The binder, a 68-residue minibinder, covers a patch of strands and loops on an acyl-ACP thioesterase from Clostridium, where hydrophobic side chains lie among lysines and arginines. Every structure and binding effect described here is a computational prediction, not a measurement.

Target sequence: MELNYKEQFTIKFHEGDFMGNVKLFTIMDYVQQVSEGHSQILGVDFQSMMNKGLFWVVSRVEITMERYPKVGEDITVETCLGGREKVFMKRRFKIKDKDGQVIGRVLIYYLIVDIETRLPQKPSMCPVDININVGDVIDNKLNKIKMPGEAIETVNRKLYYNDIDINNHVNNAKYISFIEDFFSLDWHRVKKISYMQLNFIKEIKFDDSLIMNKFIEDKESNSFCINGISEISEQEFFQCRLKF

Starting binder: MVEELLKKDYNKLSLDELKAVLLYYHEEFKDMIENVDIRDSFLKAIEKMDDKEKAIEAIKFVEEDFLN

Modelled complex:
Amino acid sequence: MELNYKEQFTIKFHEGDFMGNVKLFTIMDYVQQVSEGHSQILGVDFQSMMNKGLFWVVSRVEITMERYPKVGEDITVETCLGGREKVFMKRRFKIKDKDGQVIGRVLIYYLIVDIETRLPQKPSMCPVDININVGDVIDNKLNKIKMPGEAIETVNRKLYYNDIDINNHVNNAKYISFIEDFFSLDWHRVKKISYMQLNFIKEIKFDDSLIMNKFIEDKESNSFCINGISEISEQEFFQCRLKF
Amino acid sequence: MVEELLKKDYNKLSLDELKAVLLYYHEEFKDMIENVDIRDSFLKAIEKMDDKEKAIEAIKFVEEDFLN
């Protein structure tokens, strides 16, 4: 069994922000590509699971960035299996510069669900035993995020053509772009997101009306919480904690 | 009430009592599995449950993999 997997990326011009740094949602796009590539080798990729009536659901993501790669920089994204947290399966990622220095880390919680019923399934339903914690690493426990106090800012985030993927839903990485957009260019000029936890509560569809709320968690450490809710039903779509 | 059912042999409970245990557990794991589509699917599965053996299997799955 291939326990580790990696892919190399060169940050493209169009992937850079106004200062030439890769955007965080692009990092998540790379991470998801590397995850699928490793899963293909293991025989638990999207299509292989679909053929067995199963589907992977991303439930929670934690991202830590020490620095952001620049346009033209080469990076390596490495992944390994992270074992299980109760019903969740975990995958870890390291983002390395050309010298092998770790510049970022990602942890993803997944559920296996039945395609027809949408009920969670035991990890043992996988055709290959992927319940392996490579290196016996102890991860942060990713918990539900409660919004602290009152929102300091609220926006209506309209959905557009480019927000929707082939399944008529907002792509997981796109949620990060919505969160990045909730801070001004002036803010991004002097601060970078160093930490984000993102919990996916309900899929956002094109016809949804998305309201985003920003809360201060700790002003001194530039820590915020953000949620996305339906304007109509107040149903939560996602919960986010981040720190600059 | 439901807490008393958790102490009993599940094979001796009625289907309605087993469904009450499942509804209790659905509420208990809401903070761990907050995905609404999954939670709604779980509620639908409880409502449609018509087999005691399947209800007991579902209770064991929740106890073993969600709560422990």

Each trial mutates the parent, the best binder so far. Residues numbered above 68 belong to the target, as do Val57 and Arg60; all others named are the binder's.

## Trial 1: positions 42 and 65

After Phe42Tyr and Asp65Ser, does predicted binding go down? Yes, steeply, and the variant cannot be placed reliably on the target. In the parent, Phe42 in helix 3 rests against the target's Leu119, while Asp65 in helix 4 forms a salt bridge with Arg84 and a backbone hydrogen bond with Val87. Tyrosine brings a hydroxyl to a greasy contact and serine removes the charge; either could be responsible.

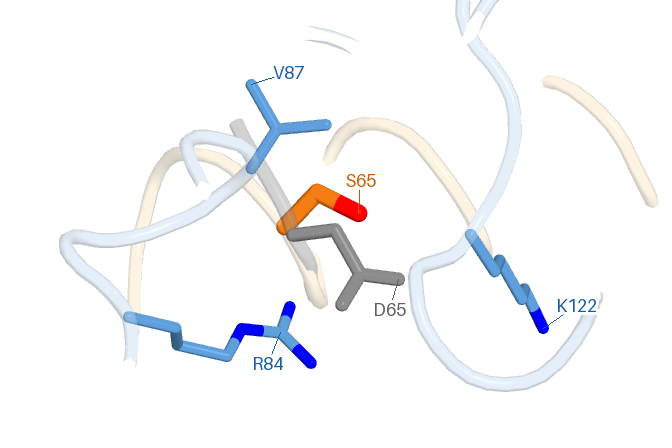
Asp65Ser overlaid on the parent's pose near Arg84, Val87 and Lys122, with the old side chain gray, the new one orange and target residues blue. The close-ups each come from a single predicted structure, whose polar contacts are dashed; the text goes by what most predictions agree on, which may be fewer bonds.

## Trial 2: positions 35 and 61

Is the Asn35Asp, Phe61Tyr version predicted to be a better binder than the parent? No, it is far poorer, with no dependable pose. Asn35, in a loop, only grazes the target's Val57, Phe200 and Ile201, whereas Phe61 in helix 4 nestles against Val87, Pro120, Gln121 and Lys122. A new charge or hydroxyl may be costly to bury here, but the two effects cannot be separated.

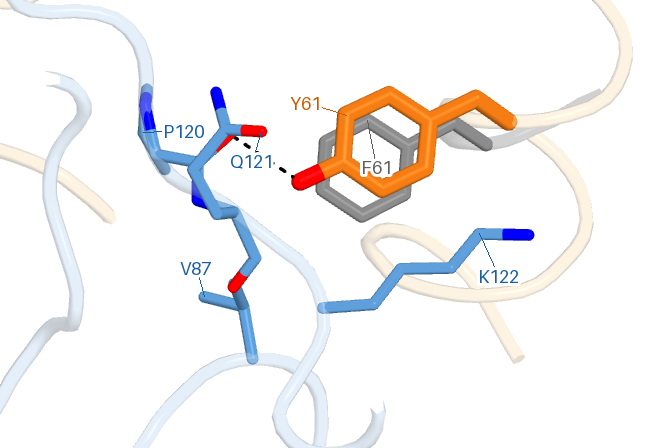
Phe61Tyr beside the target's Val87, Pro120, Gln121 and Lys122.

## Trial 3: position 66

Does Phe66Met compromise predicted recognition of the target? Yes, it does. Phe66 in helix 4 touches both Val87 and Pro120, and methionine keeps only Val87. In this parent, the slimmer, more flexible side chain seems to cover the patch less well.

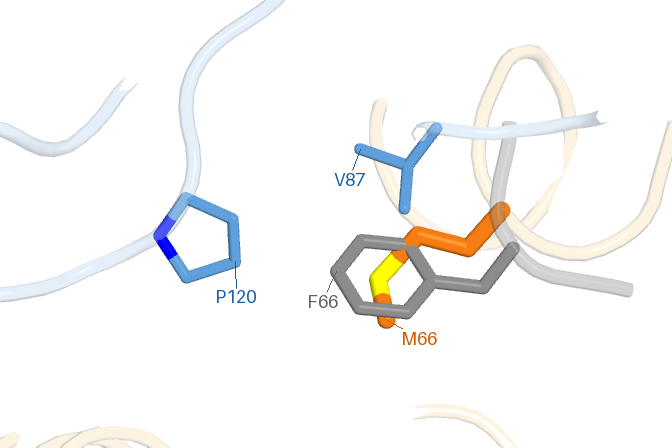
Phe66Met with the target's Val87 and Pro120.

## Trial 4: positions 34 and 66

Is the Glu34Leu, Phe66Met variant predicted to bind more tightly than the parent? Yes, far more tightly, and it becomes the parent. Loop residue 34 gives up its salt bridge with the target's Arg60, and as leucine lies against Lys144 and Asn199 as well as Ile201. Met66 again touches only Val87; Asp65 gains Lys122, and Ala45 loses Leu119.

Since Phe66Met alone is unfavorable, the gain points to Leu34. Covering isoleucine and lysine's hydrocarbon stem is probably worth more than a salt bridge whose charges must shed water.

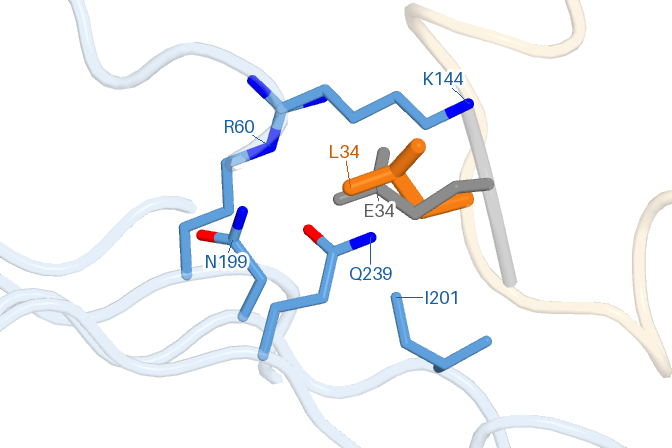
Glu34Leu among the target's Arg60, Lys144, Asn199 and Ile201.

## Trial 5: position 61

After Phe61Leu, does modelled binding drop? Yes, sharply. Leucine keeps the target's Lys122 but loses Val87, Pro120 and Gln121. Ile33 picks up Val87 and Pro120, and Asp37 bonds to the Glu203 backbone, while Asp31 stops packing against Lys144. Hydrophobicity alone appears insufficient at position 61: the ring's broad face spans target loops that leucine cannot bridge.

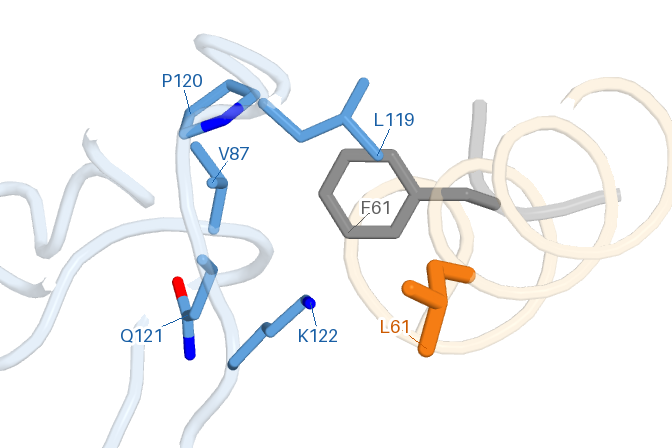
Phe61Leu near the target's Val87, Pro120, Gln121 and Lys122.

## Trial 6: positions 34 and 61

Do Leu34Phe and Phe61Gln make a better predicted binder than the parent? No, a much poorer one, with no trustworthy pose. Phenylalanine may crowd leucine's place among the target's Lys144, Asn199 and Ile201, and glutamine replaces the ring at 61 with a polar amide. The previous trial makes the lost ring a suspect, leaving Phe34's own effect unknown.

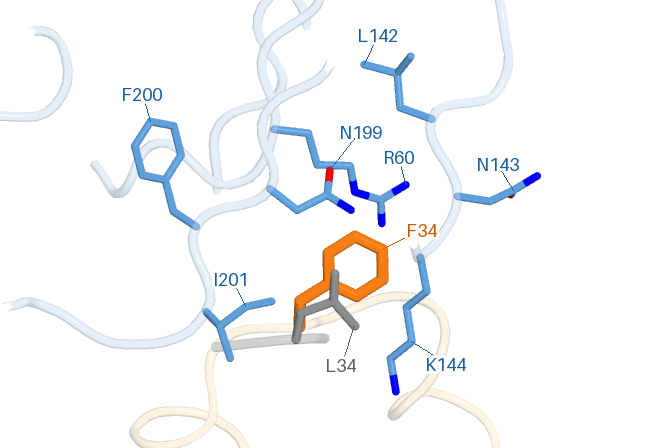
Leu34Phe with the target's Arg60, Lys144, Asn199 and Ile201.

## Trial 7: positions 36 and 38

Do Val36Ser and Ile38Lys compromise modelled recognition? Yes, severely, and no convincing pose emerges. Both sit in helix 3, where Val36 pairs its backbone with the target's Ile201 and touches Gln235, and Ile38 lies on Val113 and Pro120. Lysine brings a charge to that nonpolar patch, close to Arg118, which is a plausible cause, though serine may contribute.

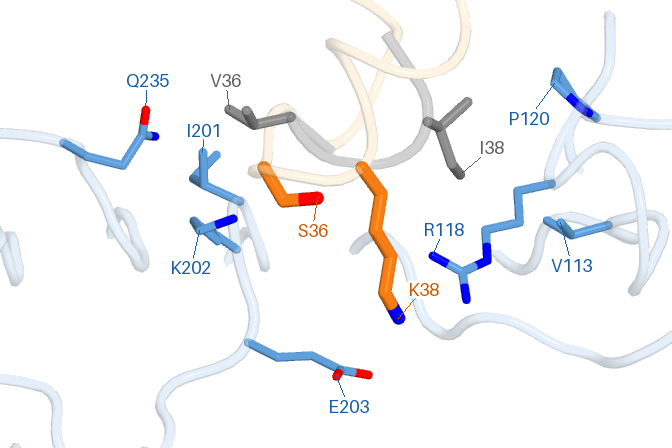
Val36Ser and Ile38Lys overlaid on the parent's pose, near Val113, Arg118, Pro120, Ile201 and Gln235.

## Trial 8: positions 33 and 61

Is the Ile33Leu, Phe61Leu variant expected to bind more tightly than the parent? No, binding is predicted to be much weaker. Loop residue 33 touches the target's Leu111 as either isomer, while Leu61 again retains only Lys122. Phe61Leu alone already causes a large loss, so this says little about Leu33 except that it provides no rescue.

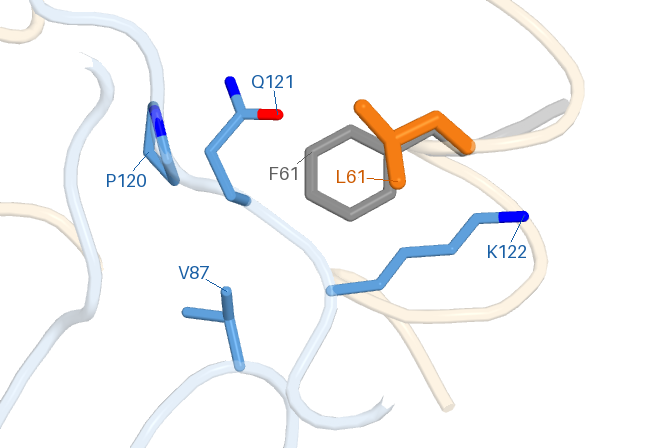
Phe61Leu alongside the target's Val87, Pro120, Gln121 and Lys122.

## Trial 9: position 36

After Val36Pro, does computed binding go down? No, it stays about level, and the parent is retained. Proline lacks an amide hydrogen, and this position's backbone bond with the target's Ile201 disappears. Its ring instead touches Ile201, Lys202 and Gln235, while neighboring Asn35 bonds to the Ile201 backbone and Leu34 loses Asn199. These exchanges seem to cancel, and proline is often tolerated at a helix's start.

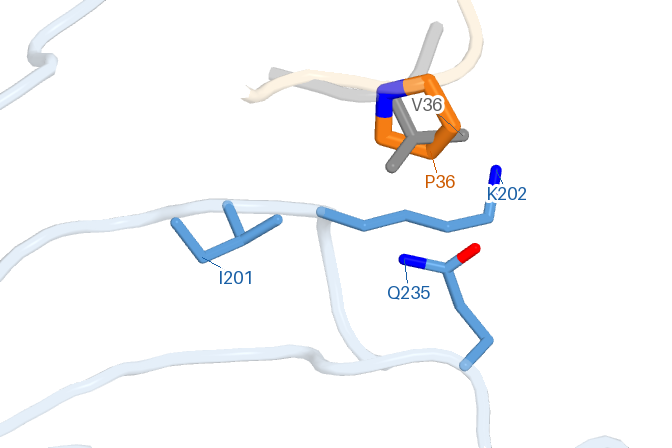
Val36Pro beside the target's Ile201, Lys202 and Gln235.

## Trial 10: position 52

Is the Lys52Ser version a better predicted binder than the parent? No, they are on par, so Lys52 stays. Neither side chain at this helix 4 position makes lasting contact with the target, which probably explains why length and charge matter little.

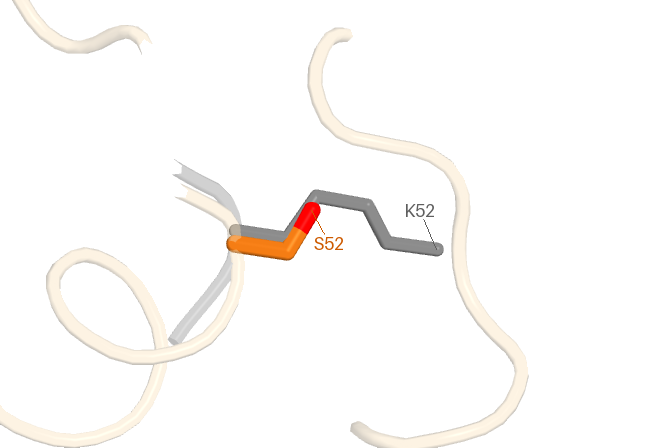
Lys52Ser, with no target residue near enough to draw.

## Trial 11: position 32

Does Met32Leu compromise predicted recognition? No, recognition improves, and the mutation is carried forward. Both versions of this helix 2 residue lie against the target's Lys86 and Phe88 and hydrogen-bond to Arg60 through the backbone. With leucine, Asp31 also forms a backbone bond to Arg60. The less flexible side chain may seat the end of the helix more steadily.

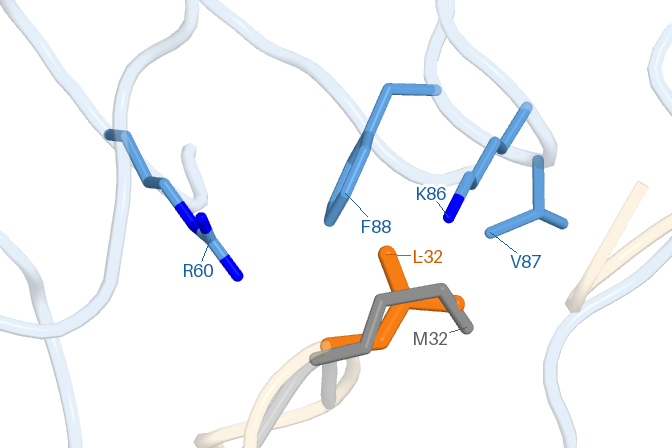
Met32Leu with the target's Arg60, Lys86 and Phe88.

## Trial 12: position 68

Is the Asn68Ser variant modelled to bind more tightly than the parent? Yes, and it becomes the new parent. At the binder's C-terminus, asparagine only brushes the target's Lys86, whereas serine's backbone hydrogen-bonds to it. Contacts of Ile38 with Val113 and of Met66 with Pro120 are also gained. A smaller side chain may let the tail settle closer.

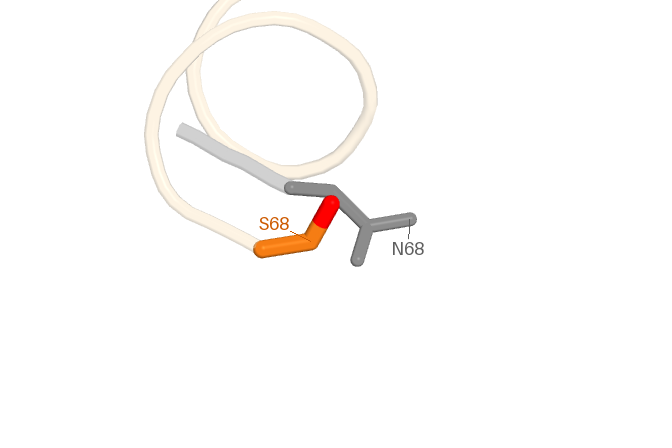
Asn68Ser, with no target residue within drawing range.

## Trial 13: position 38

After Ile38Leu, does predicted binding fall? No, it holds roughly steady, and Ile38 stays. Leucine keeps the target's Val113 but loses Pro120, as does Met66. Those losses carry no evident cost, suggesting that a similar hydrophobic side chain is enough here.

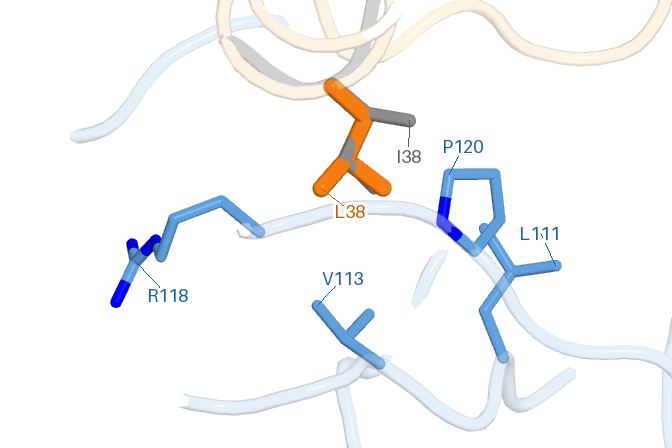
Ile38Leu near the target's Val113 and Pro120.

## Trial 14: position 32

Is the Leu32Phe version predicted to be a better binder than the parent? No, it is poorer. The ring keeps leucine's contacts and adds the target's Val87, but Asp31 loses its backbone bond to Arg60, and Asp37 comes near the like-charged Glu203. The extra bulk may nudge the binder out of its preferred position.

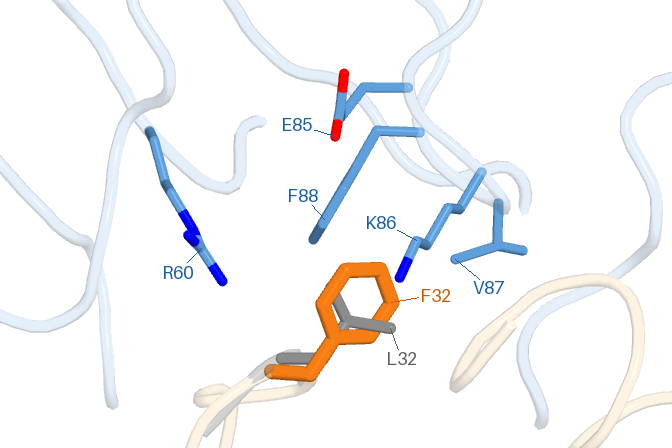
Leu32Phe with the target's Arg60, Lys86, Val87 and Phe88.

## Trial 15: positions 32 and 61

Do Leu32Met and Phe61Tyr compromise computed recognition? Yes, greatly. Met32 keeps the same partners but undoes an earlier gain. Tyr61 hydrogen-bonds to the target's Pro120 backbone and still touches Gln121 and Lys122, yet no longer packs against Val87 or Pro120. Among other shifts, Ile33 trades Leu111 for Val87, and Ala45 loses Leu119. The hydroxyl may displace the ring, although tyrosine is never tested alone.

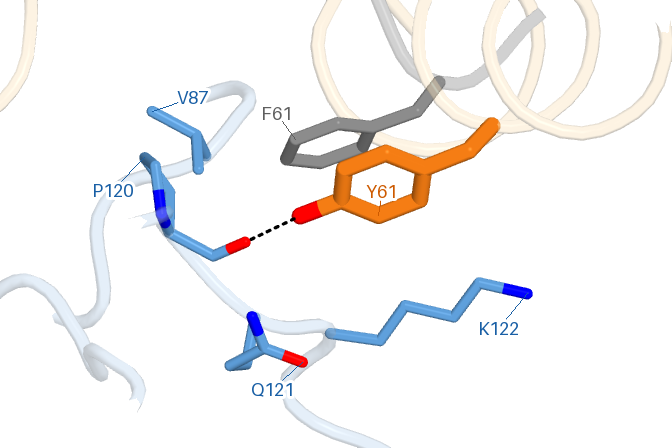
Phe61Tyr among the target's Val87, Pro120, Gln121 and Lys122.

## Trial 16: positions 36 and 38

Is the Val36Ala, Ile38Leu variant predicted to bind more tightly than the parent? No, it is essentially level, and neither mutation is kept. Ala36 preserves the backbone bond with the target's Ile201 and touches Lys202 instead of Gln235. Leu38 and Met66 again lose Pro120, while Ser41 bonds to the Arg118 backbone. As Ile38Leu alone is neutral, valine's branches seem dispensable.

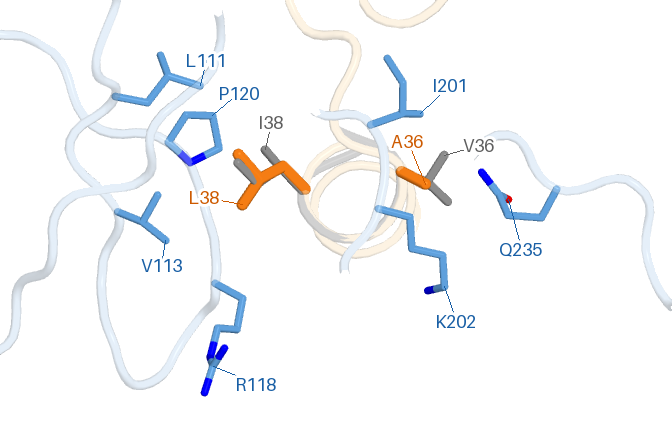
Val36Ala and Ile38Leu near the target's Val113, Pro120, Ile201, Lys202 and Gln235.

## Trial 17: positions 32 and 34

After Leu32Asp and Leu34Pro, does modelled binding go down? Yes, heavily, leaving no reliable pose. Aspartate puts a charge where leucine covers the target's Lys86 and Phe88. Proline constrains the loop and shortens a side chain that, in this parent, reaches Arg60, Lys144, Asn199 and Ile201. Either mutation could explain the loss.

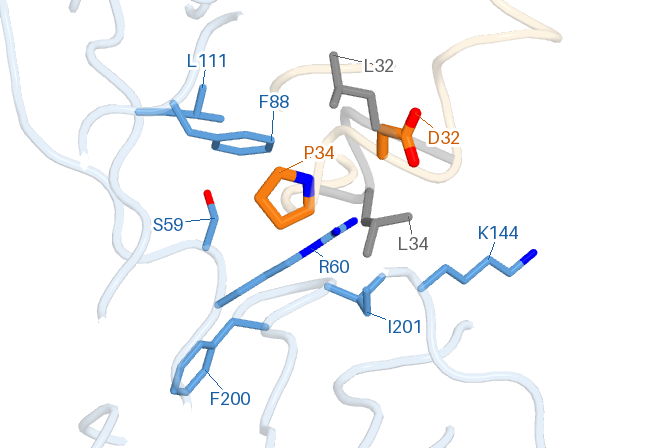
Leu32Asp and Leu34Pro near the target's Arg60, Phe88, Lys144 and Ile201.

## Trial 18: position 66

Is the Met66Phe version a better predicted binder than the parent? No, they are about equal, so Met66 remains. Both touch the target's Val87 and Pro120. The backbone bond from 66 to Lys86 is lost, while Ser41 bonds to the Thr117 backbone and Asp65 packs against Val87. Methionine now reaches Pro120, which may be why the ring no longer has the advantage seen in trial 3.

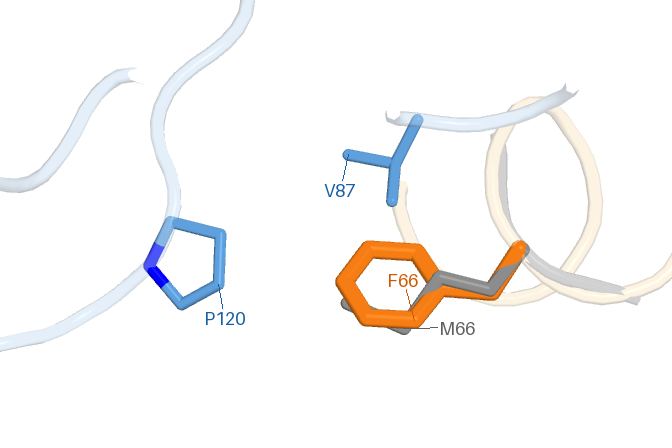
Met66Phe beside the target's Val87 and Pro120.

## What does this target want from a binder?

The best design, from trial 12, carries Met32Leu, Glu34Leu, Phe66Met and Asn68Ser. It has a confidently modelled interface and is predicted to bind far better than the start.

Final binder: MVEELLKKDYNKLSLDELKAVLLYYHEEFKDLILNVDIRDSFLKAIEKMDDKEKAIEAIKFVEEDMLS

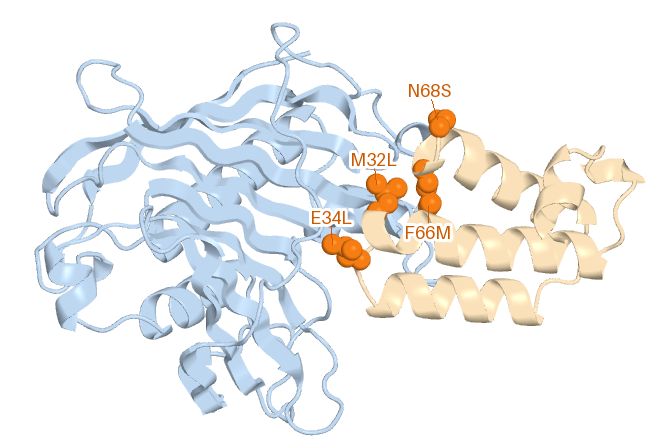
The whole final complex, with the target pale blue, the binder pale orange and side chains differing from the start as orange spheres.

The predictions favor a well-fitted hydrophobic interface: phenylalanine at 61 across the target's Val87 and Pro120 to Lys122, leucine at 34 between Lys144 and Ile201, and leucine at 32 against Lys86 and Phe88. Position 38 accepts isoleucine or leucine, 66 methionine or phenylalanine in the final setting, and 36 valine, alanine or proline. Serine is preferred to asparagine at 68. Salt bridges from Asp31 to Lys144, Asp37 to Lys202 and Asp65 to Arg84 persist, though none is tested alone.

The predictions argue against leucine at 61, extra bulk at 32 and keeping glutamate at 34 for its salt bridge. Polar or charged replacements at 32, 38, 42 and 61 also look risky, but that evidence comes only from paired mutations.